# Nanobody substitutions against a spore coat protein U domain

The target was a spore coat protein U domain-containing protein from Bacteroidota.

Target sequence: MCHQSKKQKNTSLKKQSKQKFKNQPKTNKMKKIIAIAAILTSTYAANAQVSSTATQTVNLNLSDAIELTFTGSGTATGTAVNLAFNTVNDYANGVTSAAQELKVRSNKNFTVTVKSSSTNFTYTGSTTPSPTMPVSGVLALKVTANGTSGTVASPFSTTAYSGLTSTNQNLISNGSRGGNQTFSVMYQATPGFSYPAGTYTTDVVYTATQL

Starting nanobody, numbered sequentially rather than by an antibody scheme: QVQLVESGGGLVQAGDSLRLSCAASGRTFSTYAMGWFRQALGKEREFVAVILSDGSNTYYTDSVKGRFTISRDNAKNTVYLQMNSLKPEDTAVYYCARLISVTASKNRFSRSKRYWGQGTQVTVSS

Modelled complex:
């Protein structure tokens, strides 16, 4: 009795709305016809409204654009990275830098390469003749963050330092286009005990190439 | 003013090899990165390979890695694409291009024009 009313009402309310229209008096059929005609008339009236349009072509003439910066100091050349060897264990184990962040802004995908600017460090100090310290075997980097959606290119990695040379090497492959494509590196220097006191200088040069 | 002229295309069978050449005219070829792109009928032009100006660094799209080799001869102002183990999916017009690079030392922003060759057709039948 009680369930019958609900289930029958559920079934009859939705299902019977159509069938009860067929059995209803003529006035109910007229109301349905009038309502349908009003809907159609309103639709036609809205669509039949006359309007006048004017068009103007706007052309956006974009060029290929790419930018590569260091984010720390906000300069194109970055702040110098100083690795100080203060203890005997520093010479024994090497010294690492703080993270250095770079940003690519590009309207196309890109690759990043890296090299040292020189085969040997430039020496400044009092030892004569000037000592020769190769960059290879002494200076290395590790990618500590990659926000480019690209791939860190072997032999570089996020887990281990890999050596730099004066020959370009792939660092980030196929970074995605965008205005905020960042990556970070840390440097490590392992000169050991073979070199006299002084300042040993090279530049690390990053190049971004649009694909 | 730069002109790029591709050559070496043709009709080959699947599994064959072809070598494409791109002769560059104009100044400073040796200072630019160069690339190969391709466009199949009804598709957009897609990246294939890039080589840096010193010839030591290359990058390839995944579908050609291990089969194609880009190289350059700066004395001849020429870039090459050696295409091995060709597949019907490699059928396209191949274009060489002069690419845009910037360094993080002096020029942190660059706007420049990419230059294209006229293309060479490669057709690989099964």
């Amino acid at each position: 009795m009680c369930h019958q009313s609900k289930k029958q009402k559920n079934t009859s309310l939705k299902k019977q709305s159509k069938q009860k229209f067929k059995n209803q008096p003529k006035t109910n059929k007229m109301k349905k016809i009038i309502a349908i005609a009003a809907i159609l008339t309103s639709t036609y009236a809205a669509n039949a409204q006359v309007s006048s349009t004017a068009t103007q072509t706007v052309n956006l003439n974009l060029s290929d654009a790419i930018e590569l910066t260091f984010t720390g100091s906000g300069t194109a050349t970055g702040t110098a990275v100083n690795l100080a060897f203060n203890t005997v264990n520093d010479y024994a184990n090497g010294v690492t830098s703080a993270a250095q962040e770079l940003k690519v802004r590009s309207n196309k995908n890109f690759t990043v390469t890296v090299k040292s600017s020189s085969t040997n460090f430039t020496y400044t100090g009092s030892t004569t003749p000037s000592p020769t310290m190769p960059v290879s075997g002494v200076l290395a980097l590790k990618v500590t963050a990659n926000g480019t959606s690209g791939t860190v290119a072997s032999p570089f990695s996020t887990t281990a330092y890999s050596g730099l040379t004066s020959t370009n090497q792939n660092l980030i492959s196929n970074g995605s286009r965008g205005g905020n494509q960042t990556f970070s590196v840390m440097y490590q220097a392992t000169p050991g005990f073979s070199y006299p006191a002084g300042t040993y200088t090279t530049d690390v040069v990053y190049t971004a190439t649009q694909l | 003013q730069v002109q790029l002229v591709e050559s070496g295309g043709g009709l080959v069978q699947a599994g064959d090899s072809l070598r494409l050449s791109c002769a560059a005219s104009g100044r400073t070829f040796s200072t630019y990165a160069m690339g190969w792109f391709r466009q199949a009928l009804g598709k957009e032009r897609e990246f294939v390979a890039v080589i840096l100006s010193d010839g030591s660094n290359t990058y390839y799209t995944d579908s050609v890695k291990g089969r194609f080799t880009i190289s350059r001869d700066n004395a001849k102002n020429t870039v090459y694409l050696q295409m091995n183990s060709l597949k019907p999916e490699d059928t396209a017009v191949y274009y060489c291009a002069r690419l845009i690079s910037v360094t993080a030392s002096k020029n942190r922003f660059s706007r420049s024009k990419r230059y294209w060759g006229q293309g060479t057709q490669v057709t690989v039948s099964s």

All structures and binding changes were computed predictions, not measurements.

## Variant 1: V50→W/A104→F

Binder V50 grazed target L211, while A104 in CDR3 packed against target L68 and F70 and formed a backbone hydrogen bond with Y206. With both enlarged, predicted binding was weaker. W50 reached target T111 and T113, and F104 added target T69, A76 and L102. Neighbouring CDR2 residues lost contacts, possibly through crowding.

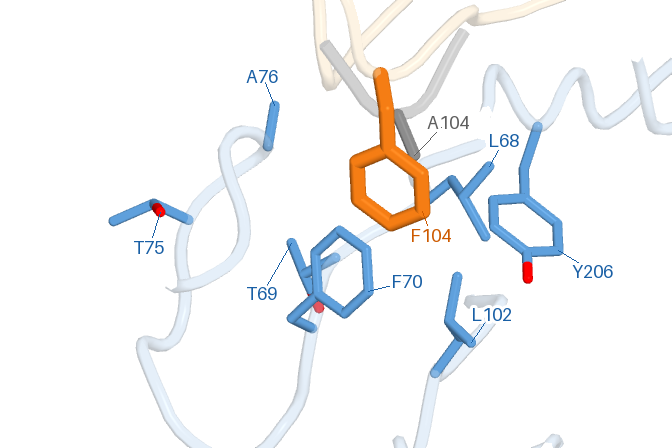
A104→F near target L68, F70 and Y206, with the old side chain gray, the new one orange and target residues blue. Each close-up shows one of several predicted models, with close polar atoms joined by dashes; the discussion ignores those that don't recur across predictions.

## Variant 2: L52→P/D54→Y/Y59→F/S105→N

Binder L52 lay against target T113 and N168, and Y59 against target S173, N174 and L211; D54 and S105 made only glancing contacts. The predicted effect was negative. Y54 and N105 gained hydrogen bonds and F59 added target T111, but P52 had no stable contact, which may have outweighed those additions.

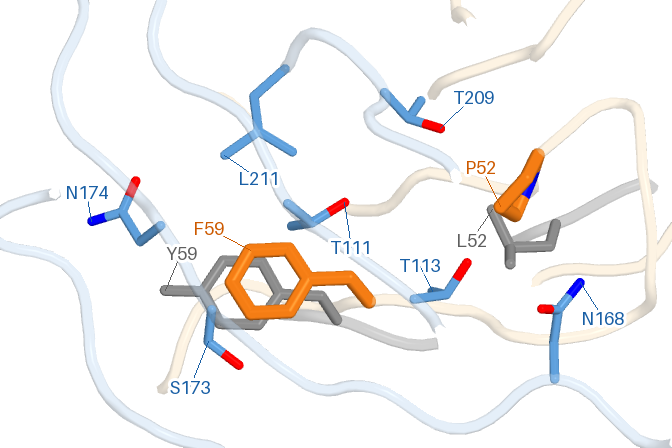
Y59→F/L52→P near target T113, N168, S173 and L211.

## Variant 3: S56→P/Y59→W/L99→W

Binder S56 brushed target T167 and N168, Y59 met target S173, N174 and L211, and L99 rested on target T209. Predicted affinity was far lower. The binder could not be placed reliably; two bulky tryptophans or a proline-constrained loop may have spoiled the fit.

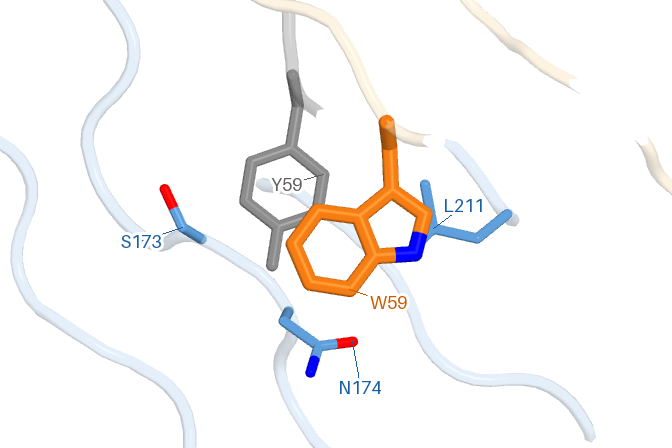
Y59→W beside target S173, N174 and L211.

## Variant 4: N57→M/R114→M

Binder N57 hydrogen-bonded to the target backbone at N168 and N170, and R114 formed a salt bridge with target D64. The two methionines brought a large predicted loss. No dependable complex emerged, plausibly because methionine could replace neither polar interaction.

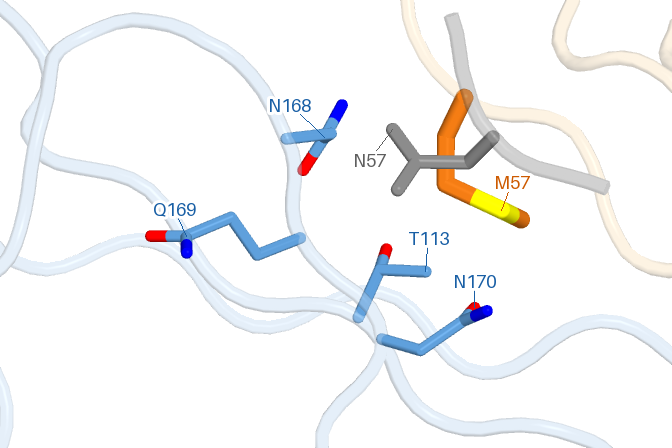
N57→M beside target N168, Q169 and N170.

## Variant 5: V102→D/R114→W

Binder V102 touched target I66 and E67 and paired with the A208 backbone, while R114 bridged to target D64. Predicted binding was much weaker, with the geometry unresolved. Aspartate may have been repelled by target E67, and tryptophan could not supply the salt bridge.

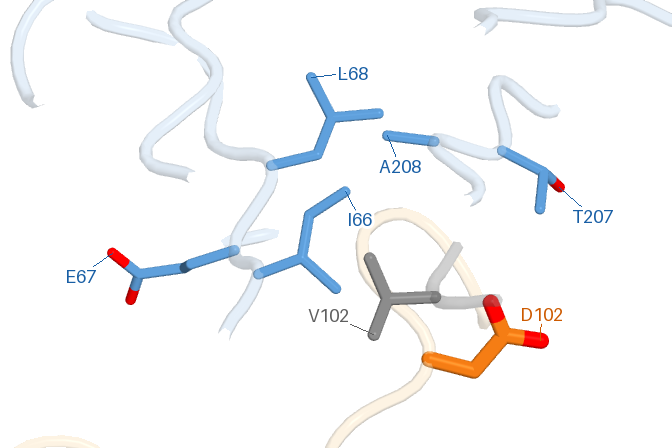
V102→D among target I66, E67 and A208.

## Variant 6: L99→S/A104→M/F109→H

Binder L99 contacted target T209, A104 target L68 and F70, and F109 target A65 and E67. The combination was computed to be highly unfavorable. Its contacts were uncertain, though lost nonpolar packing at 99 or excess length at 104 could have contributed.

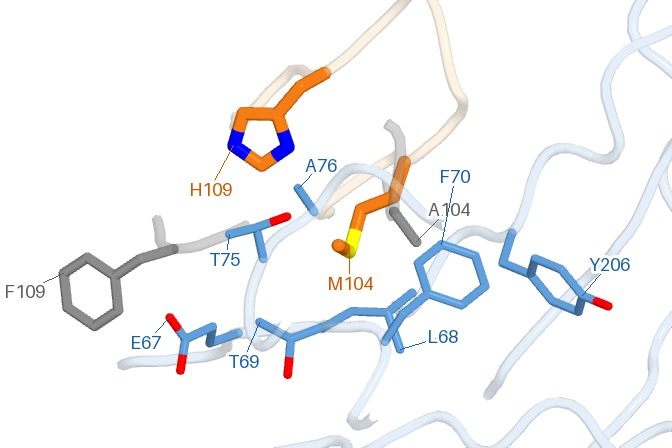
A104→M/F109→H near target E67, L68 and F70.

## Variant 7: T103→W/F109→L

Binder T103 sat against target T207, and F109 against target A65 and E67. The predicted effect was strongly negative. No trustworthy arrangement resulted; tryptophan was perhaps too large to lie along the target strand.

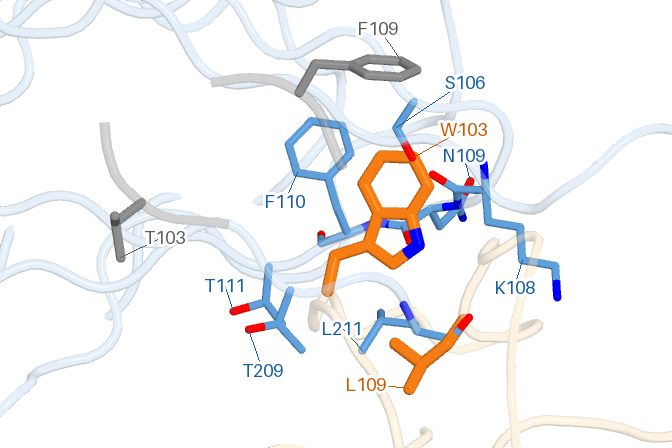
T103→W/F109→L overlaid on the earlier pose, with target K108, F110, T209 and L211.

## Variant 8: S101→E/A104→V

Binder S101 hydrogen-bonded to target T209, and A104 touched target L68 and F70. Predicted binding was stronger, and this variant replaced the start as the running best. E101 kept the hydrogen bond and reached target T207, while V104 added packing with target V205 and Y206. Modest enlargement probably improved the fit along this strand, though neither substitution was tested alone.

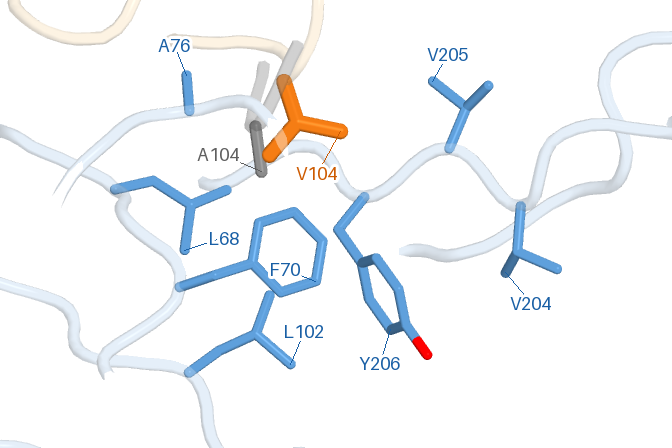
A104→V among target L68, F70, V205 and Y206.

## Variant 9: L52→H/N57→V/I100→K/F109→T

In CDR2, L52 touched target T113 and T209, and N57 hydrogen-bonded to target N168 and N170. In CDR3, I100 contacted target D64, A65, I66 and Q210, and F109 target A65 through E67. The result was a predicted gain, and all four substitutions were carried forward.

H52 and V57 kept their neighbours, although valine lost the hydrogen bonds. K100 lay against target D64 and I66, and T109 met target A76. A positive charge near the target's aspartate may have helped, but no new salt bridge was modelled.

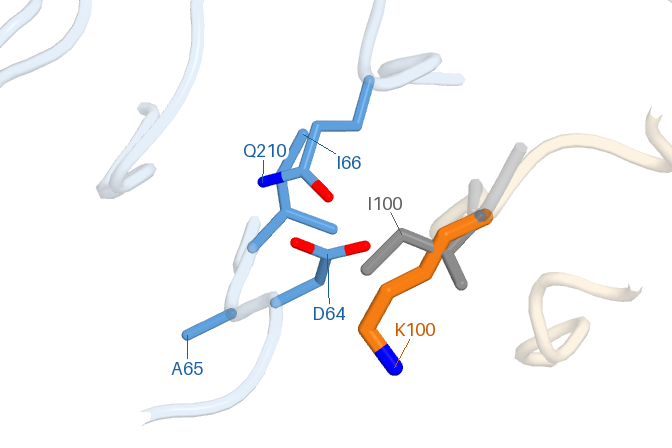
I100→K beside target D64, I66 and Q210.

## Variant 10: K100→Q/T103→N/S105→V/R114→W

Binder K100 and R114 both engaged target D64 and Q210, T103 hydrogen-bonded to target T207, and S105 touched target V205. Predicted affinity fell far below that of the running best. The placement was unreliable, and removing two positive charges near target D64 was one plausible cause.

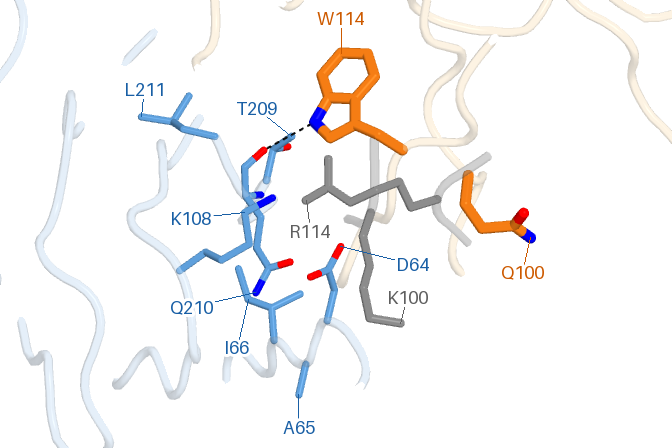
R114→W/K100→Q near target D64, K108 and Q210.

## Variant 11: L99→I/V102→I/T109→D/R114→N

Binder L99 met target T209, V102 target I66 through L68, T109 target A76, and R114 target D64 and Q210. A large predicted loss followed, with no well-defined interface. Losing the arginine may again have mattered, although even conservative isoleucine substitutions can disturb close packing.

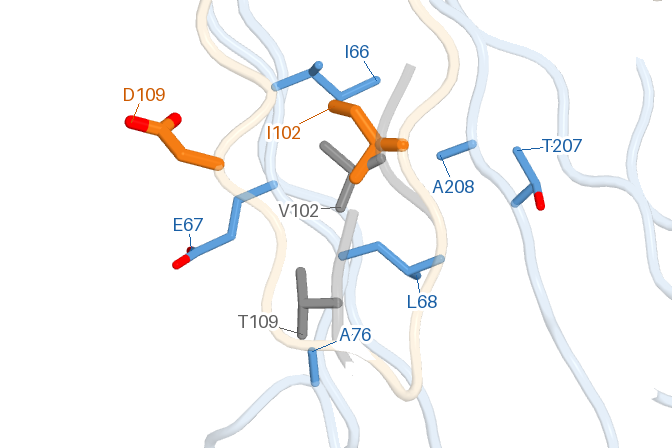
V102→I/T109→D near target I66, E67, L68 and A76.

## Variant 12: V50→T/V104→D

Binder V50 skimmed target L211, and V104 nestled against target L68, F70 and A76. The pair was computed to be unfavorable. T50 remained peripheral, while D104 gained a hydrogen bond to the target Y206 backbone but left L68 and A76. Placing a charge in this nonpolar patch probably cost more than was recovered, even with a new salt bridge from binder K106 to target D203.

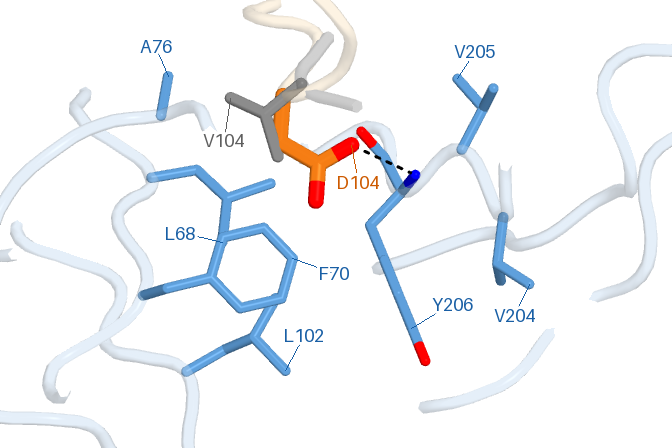
V104→D among target L68, F70 and Y206.

## Variant 13: Y59→F/V102→G/T103→S/R114→W

Binder Y59 contacted target T111, S173, N174 and L211; V102, T103 and R114 bonded to target A208, T207 and D64, respectively. Predicted binding was far weaker. New contacts could not be assigned, but glycine may have loosened the strand pairing while tryptophan removed the salt bridge.

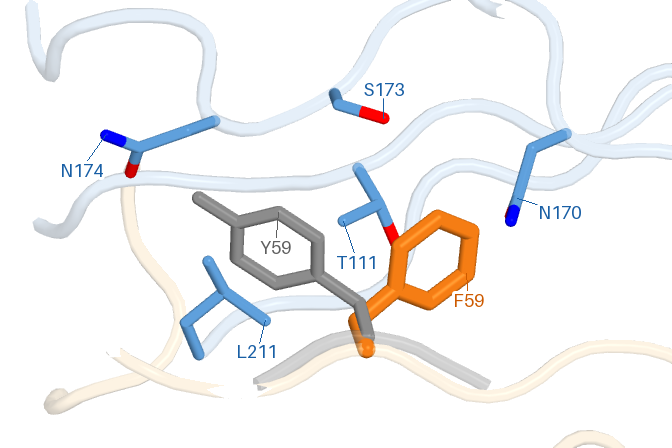
Y59→F overlaid on the earlier pose, with target T111, S173, N174 and L211.

## Variant 14: L99→M/K106→S/R108→G

Binder L99 rested on target T209, K106 lightly touched target T77, G78, A80 and D203, and R108 had no lasting contact. Predicted affinity was higher, making this the running best. M99 retained target T209, S106 hydrogen-bonded to target D203, and G108 grazed target A76 and T77. The new bond and a less bulky loop may have helped, but their contributions could not be separated.

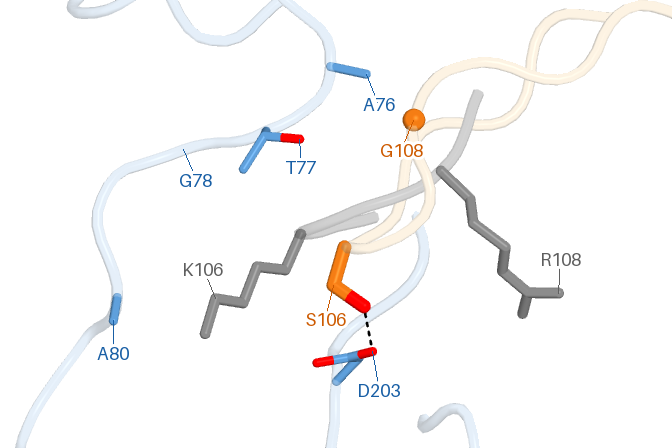
K106→S/R108→G near target A76, T77 and D203.

## Variant 15: K100→R/S110→R

Binder K100 touched target D64, I66 and Q210, while S110 had no persistent partner. Predicted binding was essentially unchanged, and the running best stayed. R100 reproduced the lysine's contacts and R110 found none, suggesting that either basic residue suited position 100.

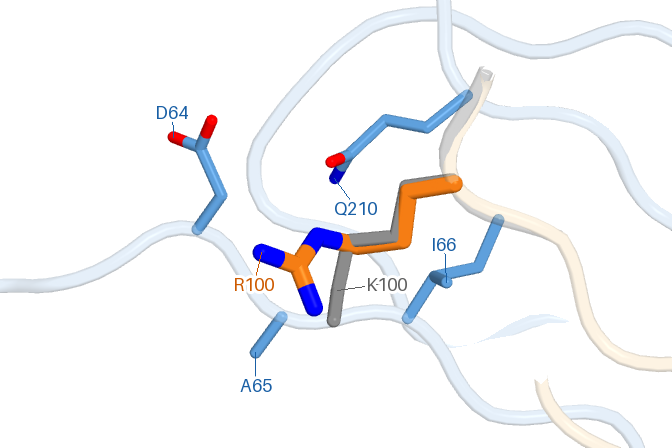
K100→R beside target D64, I66 and Q210.

## Variant 16: T103→S/R111→H

Binder T103 hydrogen-bonded to target T207, and R111 formed a salt bridge with target E67. The predicted effect was about neutral, and neither substitution was kept. S103 preserved the bond, while H111 lost the bridge. That bridge was perhaps dispensable, or offset by a new hydrogen bond from binder N107 to target D203.

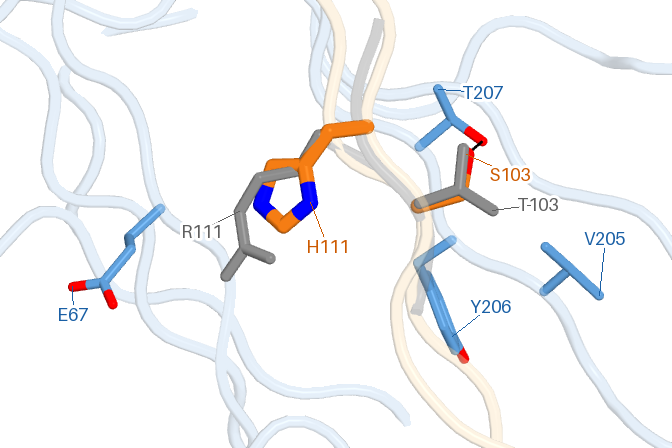
T103→S/R111→H near target E67 and T207.

## Variant 17: Y59→R/K100→H/E101→M/R114→L

Binder Y59 lay against target T111, S173, N174 and L211, and E101 against target T207 and T209; K100 and R114 engaged target D64 and Q210. The set was computed to be very unfavorable. No credible binding mode remained, possibly because charge pairing with target D64 was lost.

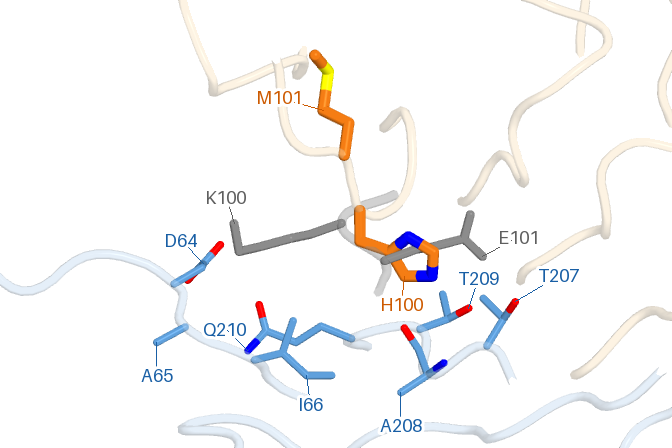
K100→H/E101→M overlaid on the earlier pose, with target D64, T207, T209 and Q210.

## Variant 18: T31→L/M99→R/K100→R

Binder T31 had no regular contact, M99 touched target T209, and K100 target D64, I66 and Q210. Predicted affinity was much lower, and the binder's position was uncertain. Because R100 had been tolerated in variant 15, a charge at 99 seemed the likelier cause, although L31 could not be excluded.

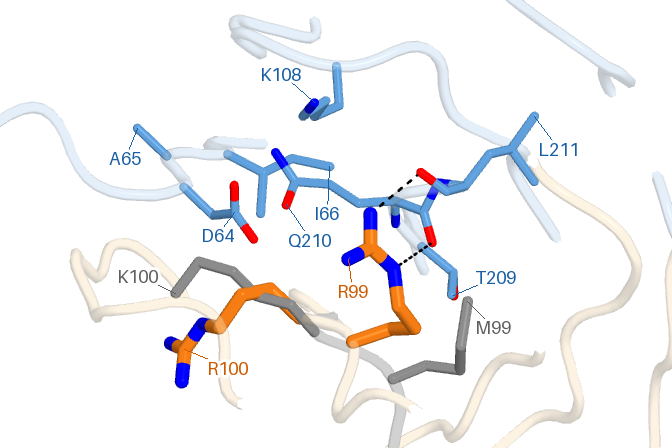
K100→R/M99→R near target D64, K108 and T209.

## The overall best design

Variant 14 was the overall best, with a confidently modelled interface and far stronger predicted binding than the start. It carried L52→H/N57→V/L99→M/I100→K/S101→E/A104→V/K106→S/R108→G/F109→T.

Final sequence: QVQLVESGGGLVQAGDSLRLSCAASGRTFSTYAMGWFRQALGKEREFVAVIHSDGSVTYYTDSVKGRFTISRDNAKNTVYLQMNSLKPEDTAVYYCARMKEVTVSSNGTSRSKRYWGQGTQVTVSS

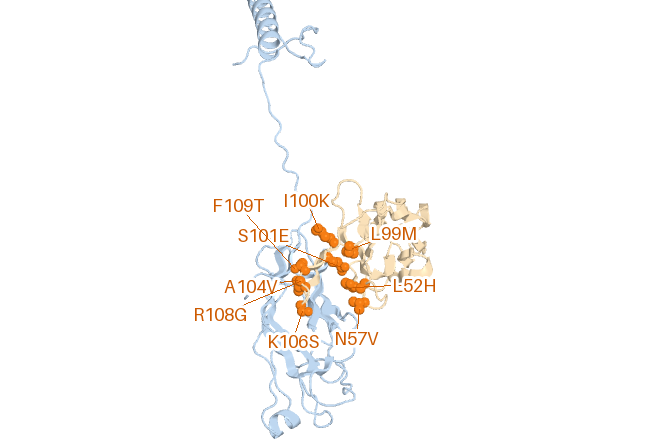
The final complex, with the target pale blue, the binder pale orange and side chains differing from the start as orange spheres.

## What the predictions favored

The predictions favored a CDR3 running along the target's terminal strand, with binder positions 100, 102 and 104 making backbone hydrogen bonds to target Q210, A208 and Y206. Favored binder side chains were leucine or methionine at 99, lysine or arginine at 100, glutamate at 101, valine at 102 and 104, and small hydroxyl-bearing residues at 103 and 106. Binder R114 paired with target D64, while aromatic F37, F47 and Y59 gathered around target L211. Binder H52 and V57 covered target T113 and N168.

The predictions argued against replacing binder R114: every such variant fared far worse, although each carried other substitutions. They also disfavored combinations with large or acidic residues at 104, tryptophan at 103, proline in CDR2, or tryptophan, serine, isoleucine or arginine at 99. Extra contacts alone did not ensure a predicted gain.